Computed Single-Residue Mutants of a Helical Minibinder Against a RelE/ParE Family Toxin

The target is a type II toxin-antitoxin system toxin of the RelE/ParE family, from the DPANN group of archaea.

Target sequence: MPYKVFFTHTFEKKLAKSEKSFQIRVDKILDRLMENPFTGKPLDVPWFREKKLGKQRIYFLVYEELKSVYLVNLSEKKDQQAIINSIRLLLDIYKKEIKELLKKKI

Starting binder, a minibinder of 79 residues: NVQELKNVGESLAQEVVDRFKKEGSIDIMEASEMLQPKIKKAVKEYGFTKDEALLIFKFAIQFVYEAQKALEEEEELNQ

This is the structural model for those sequences.
């Protein structure tokens, strides 16, 4: 059964403002994430990952027990450490959000 | 004590929530980014420890999350 892919509001806002070439790159990797989300590089743990797409990086969380991937942010390399630190502070919140999103989709 | 840390956290979170009310939605990452300097300022002013500052943040971000849920529920009822 494939993984369900969800997006935070932050990710969607940043994606909408990005170049079309980057938007196309994101669209192309969604099928890969649905099949096997353990792509890209692990950051602290196997389920917190980044993937480089051109000059940008996407950051995502893999909830294997929920069969879900949560795309939480994107940035250029220069902002990477600040973004990673902010995501670490929000891990508990993101898990609550993904559980709520799953309830709405039944 | 823990209740005082909770009160501080929720007070700072209310300031952040009030700033987002005009936009009609709350972005958790943006709220976190707004909270961090407010908590840093409070640490400097009142002498909170690192563990206390983390607990203040946890109370604050939980408050923001509940406010976000409340806004989402309100929006659903209006559809």
């Amino acid at each position: 059964m494939p993984y369900k892919v969800f997006f935070t509001h932050t990710f969607e806002k940043k994606l909408a403002k990005s170049e079309k070439s980057f938007q196309i790159r994101v669209d192309k990797i969604l099928d890969r994430l649905m099949e096997n989300p353990f792509t890209g590089k692990p950051l602290d743990v196997p389920w917190f990952r980044e993937k480089k797409l051109g000059k940008q990086r996407i950051y995502f969380l893999v909830y294997e027990e929920l069969k879900s991937v949560y795309l939480v942010n994107l940035s250029e390399k220069k902002d990477q450490q600040a973004i990673i630190n902010s995501i670490r502070l929000l891990l508990d919140i993101y898990k609550k959000e993904i559980k709520e999103l799953l309830k709405k989709k039944i | 004590n823990v209740q005082e840390l909770k009160n501080v956290g929720e007070s700072l979170a209310q300031e952040v929530v009030d700033r987002f009310k005009k936009e009609g939605s709350i972005d958790i990452m943006e709220a976190s980014e707004m909270l961090q300097p407010k908590i840093k300022k409070a640490v400097k002013e009142y002498g909170f420890t690192k563990d206390e500052a983390l607990l203040i943040f946890k109370f604050a971000i939980q408050f923001v999350y509940e406010a976000q849920k409340a806004l989402e529920e309100e929006e659903e009822l209006n559809q």

Structures and binding effects alike are computed: every effect described here was derived from a structure prediction model's scoring of the interface, and none has been measured.

The first mutant carries the swap E30K, in the second helix of the binder. In the starting design, which serves as the first reference, the binder's E30 forms a salt bridge with K13 of the target. The binder with E30K should, by prediction, bind the target far less avidly than the reference. The model no longer settles on a reliable placement for the complex, so no new contacts can be read. A likely reason is charge: the swap replaces an attractive pair with two positive side chains, binder K30 and target K13. The starting design remains the reference.

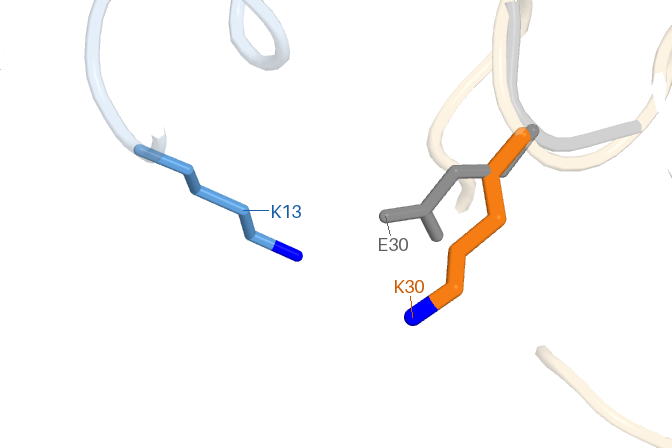
Close-up of E30K, with the old side chain in gray, the new one in orange and target residue K13 in blue. These views use one predicted model apiece and draw its polar contacts as dashes; only those that persist from model to model count as bonds in the text.

The next mutant turns to the third helix with the swap Y65L. In the reference, the binder's Y65 lies against three target residues, I93, K96 and E97, so its ring covers both a greasy side chain and the carbon chains of two charged ones. For binding to the target, Y65L is predicted to be severely harmful. The pose becomes uncertain, and the fate of the individual contacts is unknown. Leucine is hydrophobic but smaller than tyrosine and has no ring, which probably leaves this surface poorly covered. The reference is unchanged.

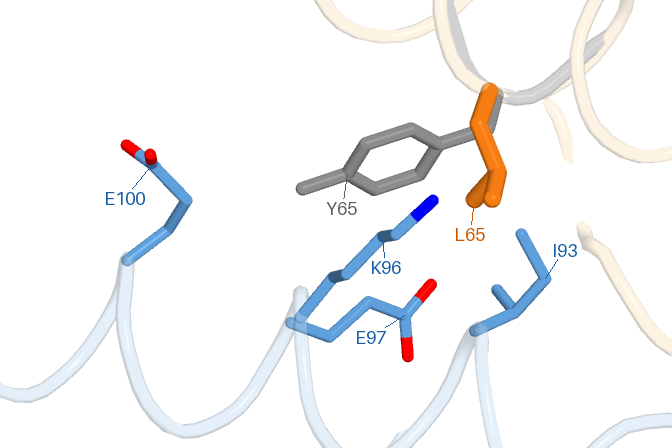
Close-up of Y65L, the variant laid onto the earlier design's pose, with target residues I93, K96, E97 and E100.

Q62V is made one helical turn before Y65, on the same helix. The binder's Q62 hydrogen-bonds to K96 of the target in the reference. Under the Q62V mutant, interaction with the target is predicted to be disfavoured, by a plain margin. The model offers no dependable pose from which to read replacement contacts. Valine's side chain cannot form hydrogen bonds, so the loss of a polar partner for the target's K96 is a reasonable explanation. The starting design is kept.

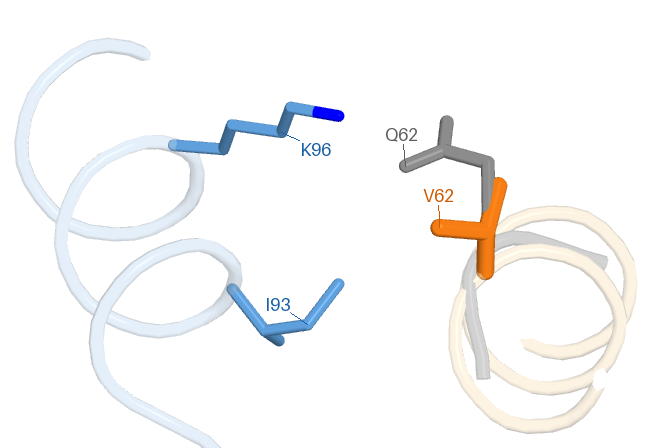
Close-up of Q62V, with target residues I93 and K96.

The swap E76K lies near the far end of the third helix. There the binder's E76 makes a salt bridge with K104 of the target. Binding to the target after E76K is predicted, tentatively, to be about unchanged. The new lysine sits close to the target's K104, a pairing of like charges that would ordinarily be expected to cost something. Since the prediction barely moves, the interface probably does not depend much on this one salt bridge. The mutant offers no gain, and the reference stays as it is.

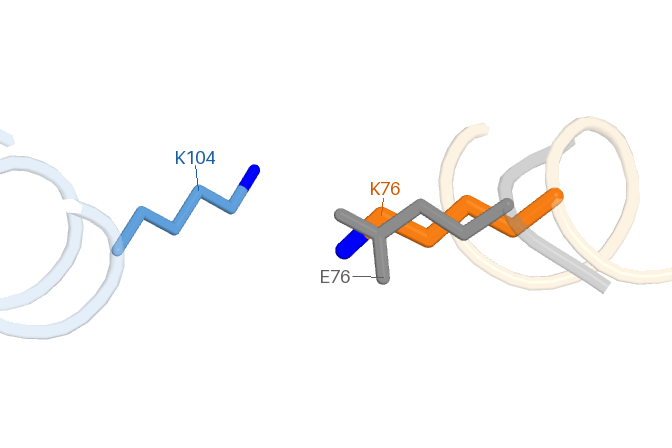
Close-up of E76K, with target residue K104.

Y65Q returns to the position that covers I93, K96 and E97 of the target, this time with a polar side chain in place of the tyrosine. The binder with Y65Q should, by prediction, bind the target far less avidly than the reference. Again the complex has no trustworthy arrangement, and no new contacts can be assigned. Glutamine can hydrogen-bond, but it lacks the hydrophobic ring that rests on the target's I93, and that loss is the likelier cause. The reference keeps its tyrosine.

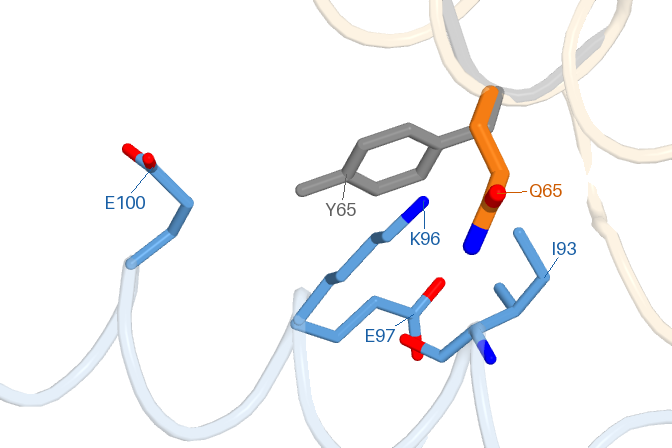
Close-up of Y65Q, the variant laid onto the earlier design's pose, with target residues I93, K96, E97 and E100.

The swap D27N moves to the loop just before the second helix. The binder's D27 is well occupied in the reference: it hydrogen-bonds to the side chains of the target's H9 and T10 and to the backbone of T10, and also rests against T10. For binding to the target, D27N is predicted to be harmful. The placement of the mutant is too uncertain to show which of these bonds survive. Asparagine is close to aspartate in size and can still hydrogen-bond, so the missing negative charge is the most obvious suspect. The reference is retained.

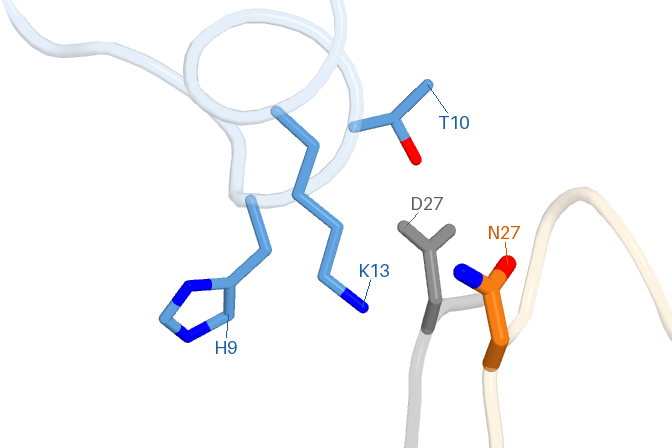
Close-up of D27N, with target residues H9, T10 and K13.

D27P changes the same loop residue, whose hydrogen bonds reach H9 and T10 of the target, to a proline. Under the D27P mutant, interaction with the target is predicted to be disfavoured, clearly though not drastically. As with the asparagine, no firm pose emerges. Proline has neither the charge of aspartate nor any side-chain group able to hydrogen-bond, so it probably cannot replace what D27 does beside the target's H9 and T10. The starting design is still the reference.

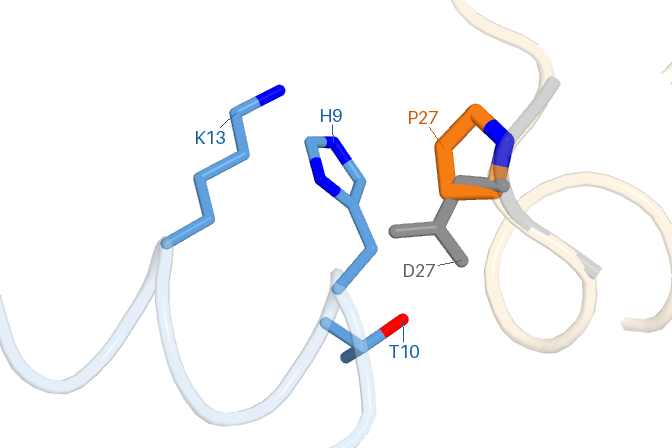
Close-up of D27P, with target residues H9, T10 and K13.

Y65F removes only the hydroxyl group from the binder's Y65, leaving the ring that lies on I93, K96 and E97 of the target. Binding to the target after Y65F is predicted, tentatively, to be improved. F65 keeps all three contacts. Elsewhere, the binder's I28 now also touches the target's E97, and the binder's K69 touches E100. The tyrosine hydroxyl makes no listed hydrogen bond to the target, so a plausible reading is that the ring does the useful work and the more hydrophobic version suits the site better. This mutant becomes the new reference.

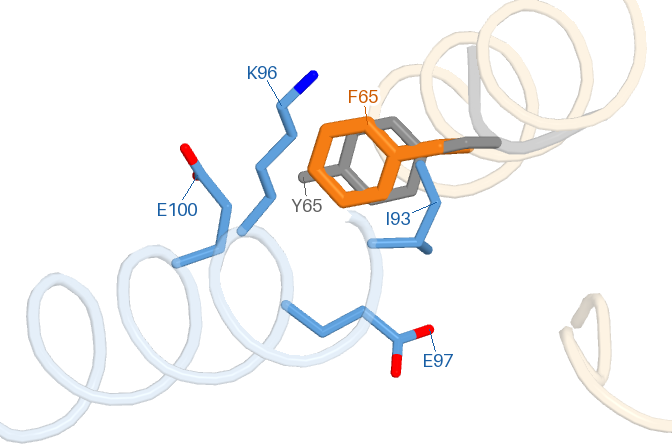
Close-up of Y65F, with target residues I93, K96, E97 and E100.

S25V is made in the loop before the second helix, on top of Y65F. The binder's S25 is a small polar residue that only grazes H9 of the target. The binder with S25V should, by prediction, bind the target more avidly than the reference. V25 now rests properly against the target's H9, and the binder's F65 extends its contact to E100, while the binder's M29 gives up its contact with T10. Valine is larger and more hydrophobic than serine, which probably lets it cover H9 better. The reference now carries both Y65F and S25V.

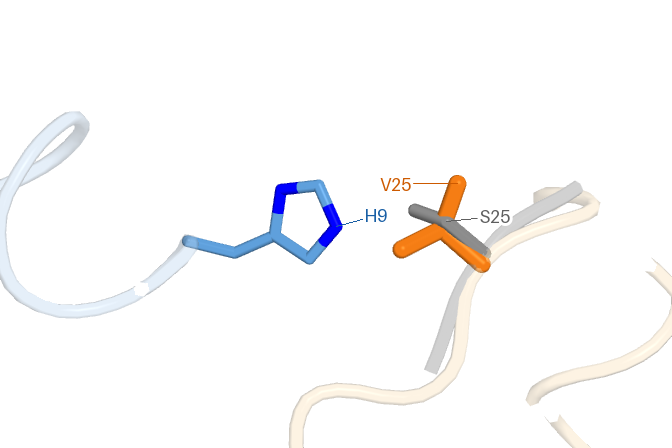
Close-up of S25V, with target residue H9.

Q62E revisits the glutamine that hydrogen-bonds to K96 of the target and gives it a negative charge of nearly the same size. For binding to the target, Q62E is predicted to be severely harmful. The model finds no settled pose, so the contacts do not explain the result. It is a surprising one, since a glutamate facing a lysine would usually be expected to attract it. The safest reading is that the position prefers the neutral glutamine for reasons the model does not reveal. The reference is unchanged.

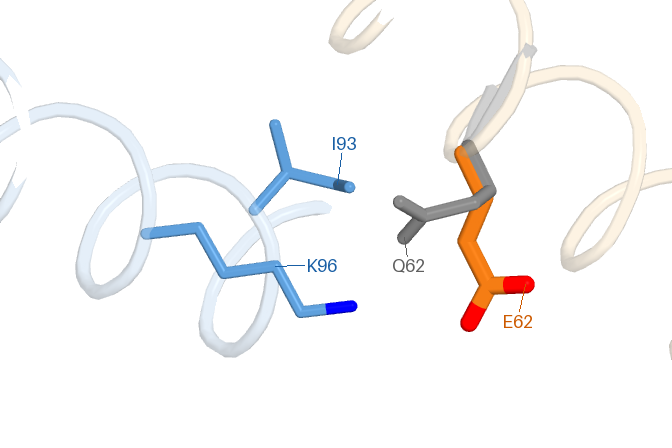
Close-up of Q62E, the variant laid onto the earlier design's pose, with target residues I93 and K96.

F65V tests a small, branched hydrophobic residue where the reference has its phenylalanine, which by now touches I93, K96, E97 and E100 of the target. Under the F65V mutant, interaction with the target is predicted to be strongly disfavoured. Confidence in the pose is lost, and with it any view of what V65 might touch. Valine is hydrophobic but much too small to span the same four residues, which is the probable reason. The phenylalanine stays in the reference.

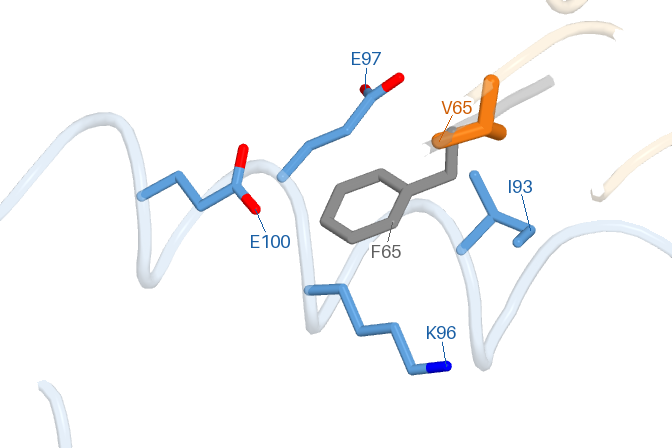
Close-up of F65V, with target residues I93, K96, E97 and E100.

F57S lies two helical turns before F65 on the third helix. The binder's F57 packs against L89 and L90 of the target, a purely hydrophobic patch. Binding to the target after F57S is predicted, tentatively, to be greatly reduced. No reliable complex is left to inspect. Serine is small and polar, so it likely leaves the two leucines of the target without a hydrophobic partner. The reference is kept.

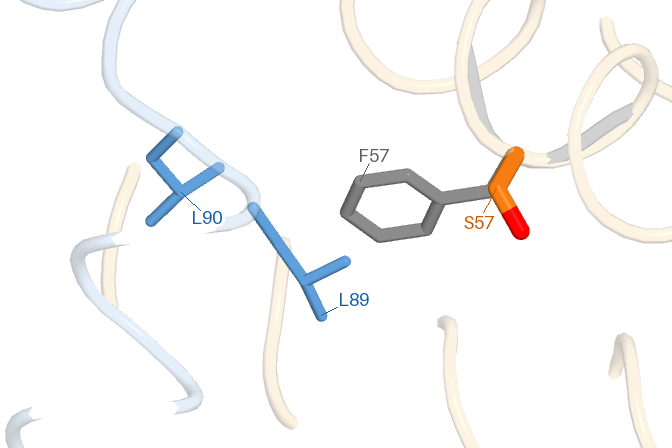
Close-up of F57S, the variant laid onto the earlier design's pose, with target residues L89 and L90.

F20L is different in kind, because the binder's F20, in the first helix, has no steady contact with the target. The binder with F20L should, by prediction, bind the target more avidly than the reference. L20 does not touch the target either. The one contact gained is at a distance, a hydrogen bond from the binder's Q68 to the target's E97. The effect must be indirect, perhaps through a small shift within the binder, but the contacts do not establish how. The reference now carries Y65F, S25V and F20L.

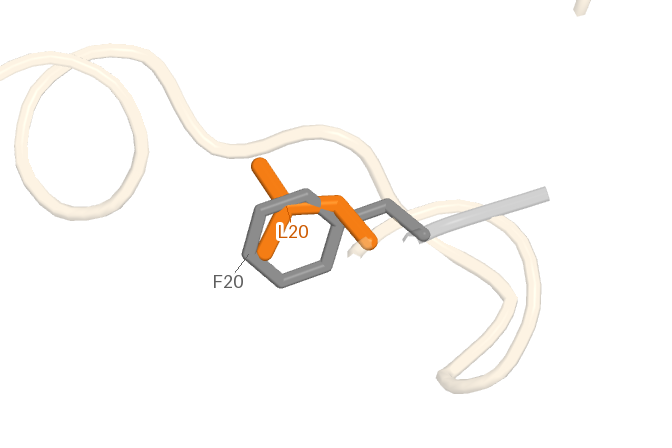
Close-up of F20L, where no target residue is close enough to be drawn.

I61F enlarges a residue of the third helix that sits against L90 and I93 of the target. For binding to the target, I61F is predicted to be severely harmful. Yet F61 still touches both residues, and other contacts even appear: the binder's I28 reaches the target's Y94, and the binder's Q36 hydrogen-bonds to S86. A count of contacts would therefore mislead here. The larger ring may simply be too bulky for the space that isoleucine fills, though the contacts alone do not prove it. The reference keeps I61.

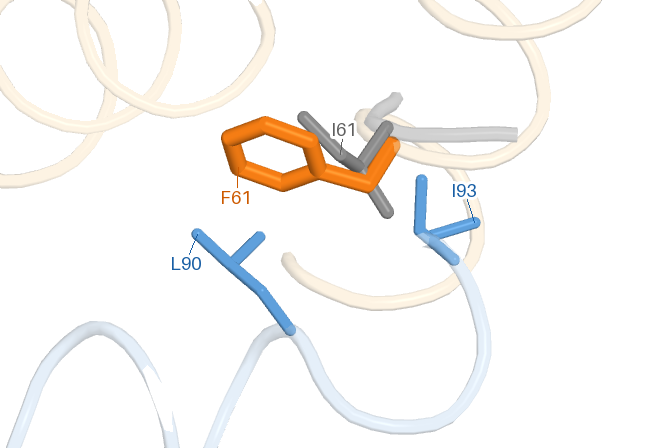
Close-up of I61F, with target residues L90 and I93.

E33N changes a residue of the second helix that makes no steady contact with the target. Under the E33N mutant, interaction with the target is predicted to be essentially unaffected. N33 makes no steady contact either, and nothing is gained or lost elsewhere. Removing a negative charge here seems to matter little, probably because the side chain takes no direct part in the interface. The swap is not carried forward.

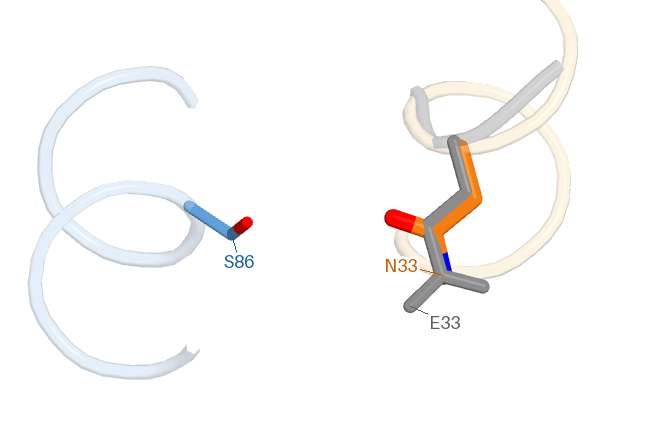
Close-up of E33N, with target residue S86.

F65H places a smaller, more polar aromatic ring where F65 covers I93, K96, E97 and E100 of the target. Binding to the target after F65H is predicted, tentatively, to be greatly reduced. H65 keeps its contacts with I93 and K96 but loses those with E97 and E100. Nearby, the binder's I28 exchanges its contact with E97 for one with Y94. A ring alone is evidently not enough in the model; the polarity of histidine probably suits this hydrophobic contact poorly. The reference is unchanged.

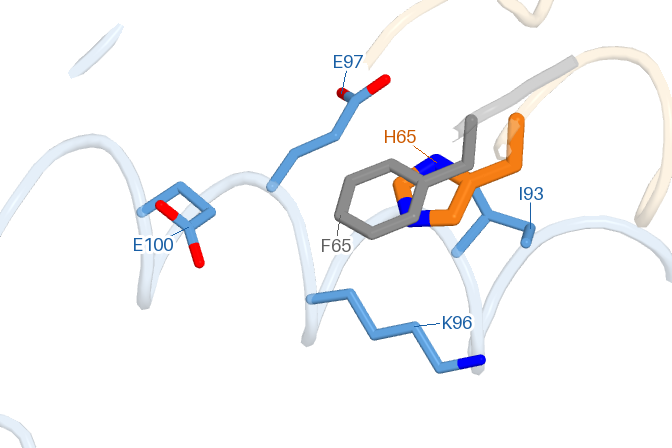
Close-up of F65H, with target residues I93, K96, E97 and E100.

I28Y, in the second helix, replaces an isoleucine that touches L90, I93 and E97 of the target. The binder with I28Y should, by prediction, bind the target far less avidly than the reference. Y28 still meets I93 and E97 but no longer L90. The losses spread: the binder's F57 also leaves L90, F65 leaves E97, and the hydrogen bond from Q68 to E97 disappears. The larger, more polar tyrosine probably disturbs the close packing around L90. The reference stands.

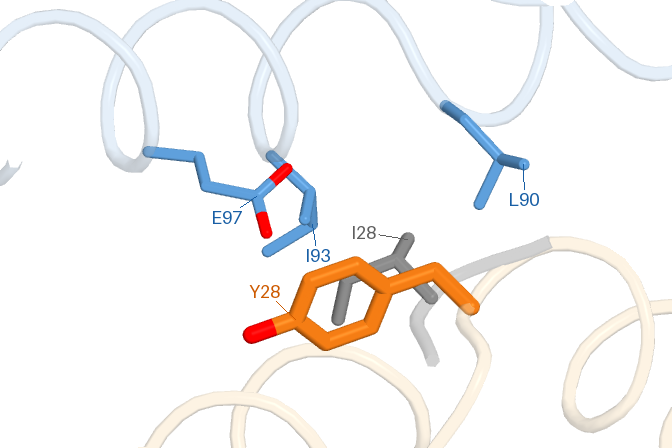
Close-up of I28Y, with target residues L90, I93 and E97.

The best design overall is therefore the starting binder with Y65F + S25V + F20L, and it is predicted to bind far better than the starting design.

Final binder sequence: NVQELKNVGESLAQEVVDRLKKEGVIDIMEASEMLQPKIKKAVKEYGFTKDEALLIFKFAIQFVFEAQKALEEEEELNQ

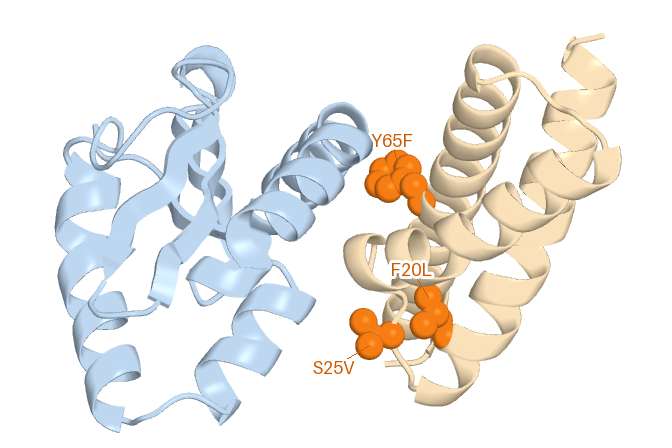
The whole final complex, with the target in pale blue, the binder in pale orange and the side chains that differ from the start as orange spheres.

Taken together, the predictions favour a binder that lays a hydrophobic strip along the target's L89, L90 and I93. Position 65 is the clearest case: phenylalanine is preferred, tyrosine is serviceable, and leucine, valine, glutamine and histidine are all much worse, so the site wants a large, hydrophobic aromatic ring. Position 57 also needs a hydrophobic side chain; phenylalanine serves, and serine does not. Positions 28 and 61 favour isoleucine over the one larger aromatic residue tried at each, which advises against adding bulk near L90 and I93.

Around this strip, polar residues need to match their partners. Position 30 favours a negative charge facing the target's K13, and a positive one should be avoided. Position 27 favours aspartate beside H9 and T10, over both asparagine and proline. Position 62 favours neutral glutamine near K96, although the penalty for glutamate remains unexplained. At position 25, a modest hydrophobic residue such as valine is favoured against H9. The salt bridge from E76 to K104 appears dispensable, at least when tested in the starting design, and position 33 tolerates change. The gain from F20L is a reminder that a residue away from the interface can matter, but it offers no general rule about side chains there.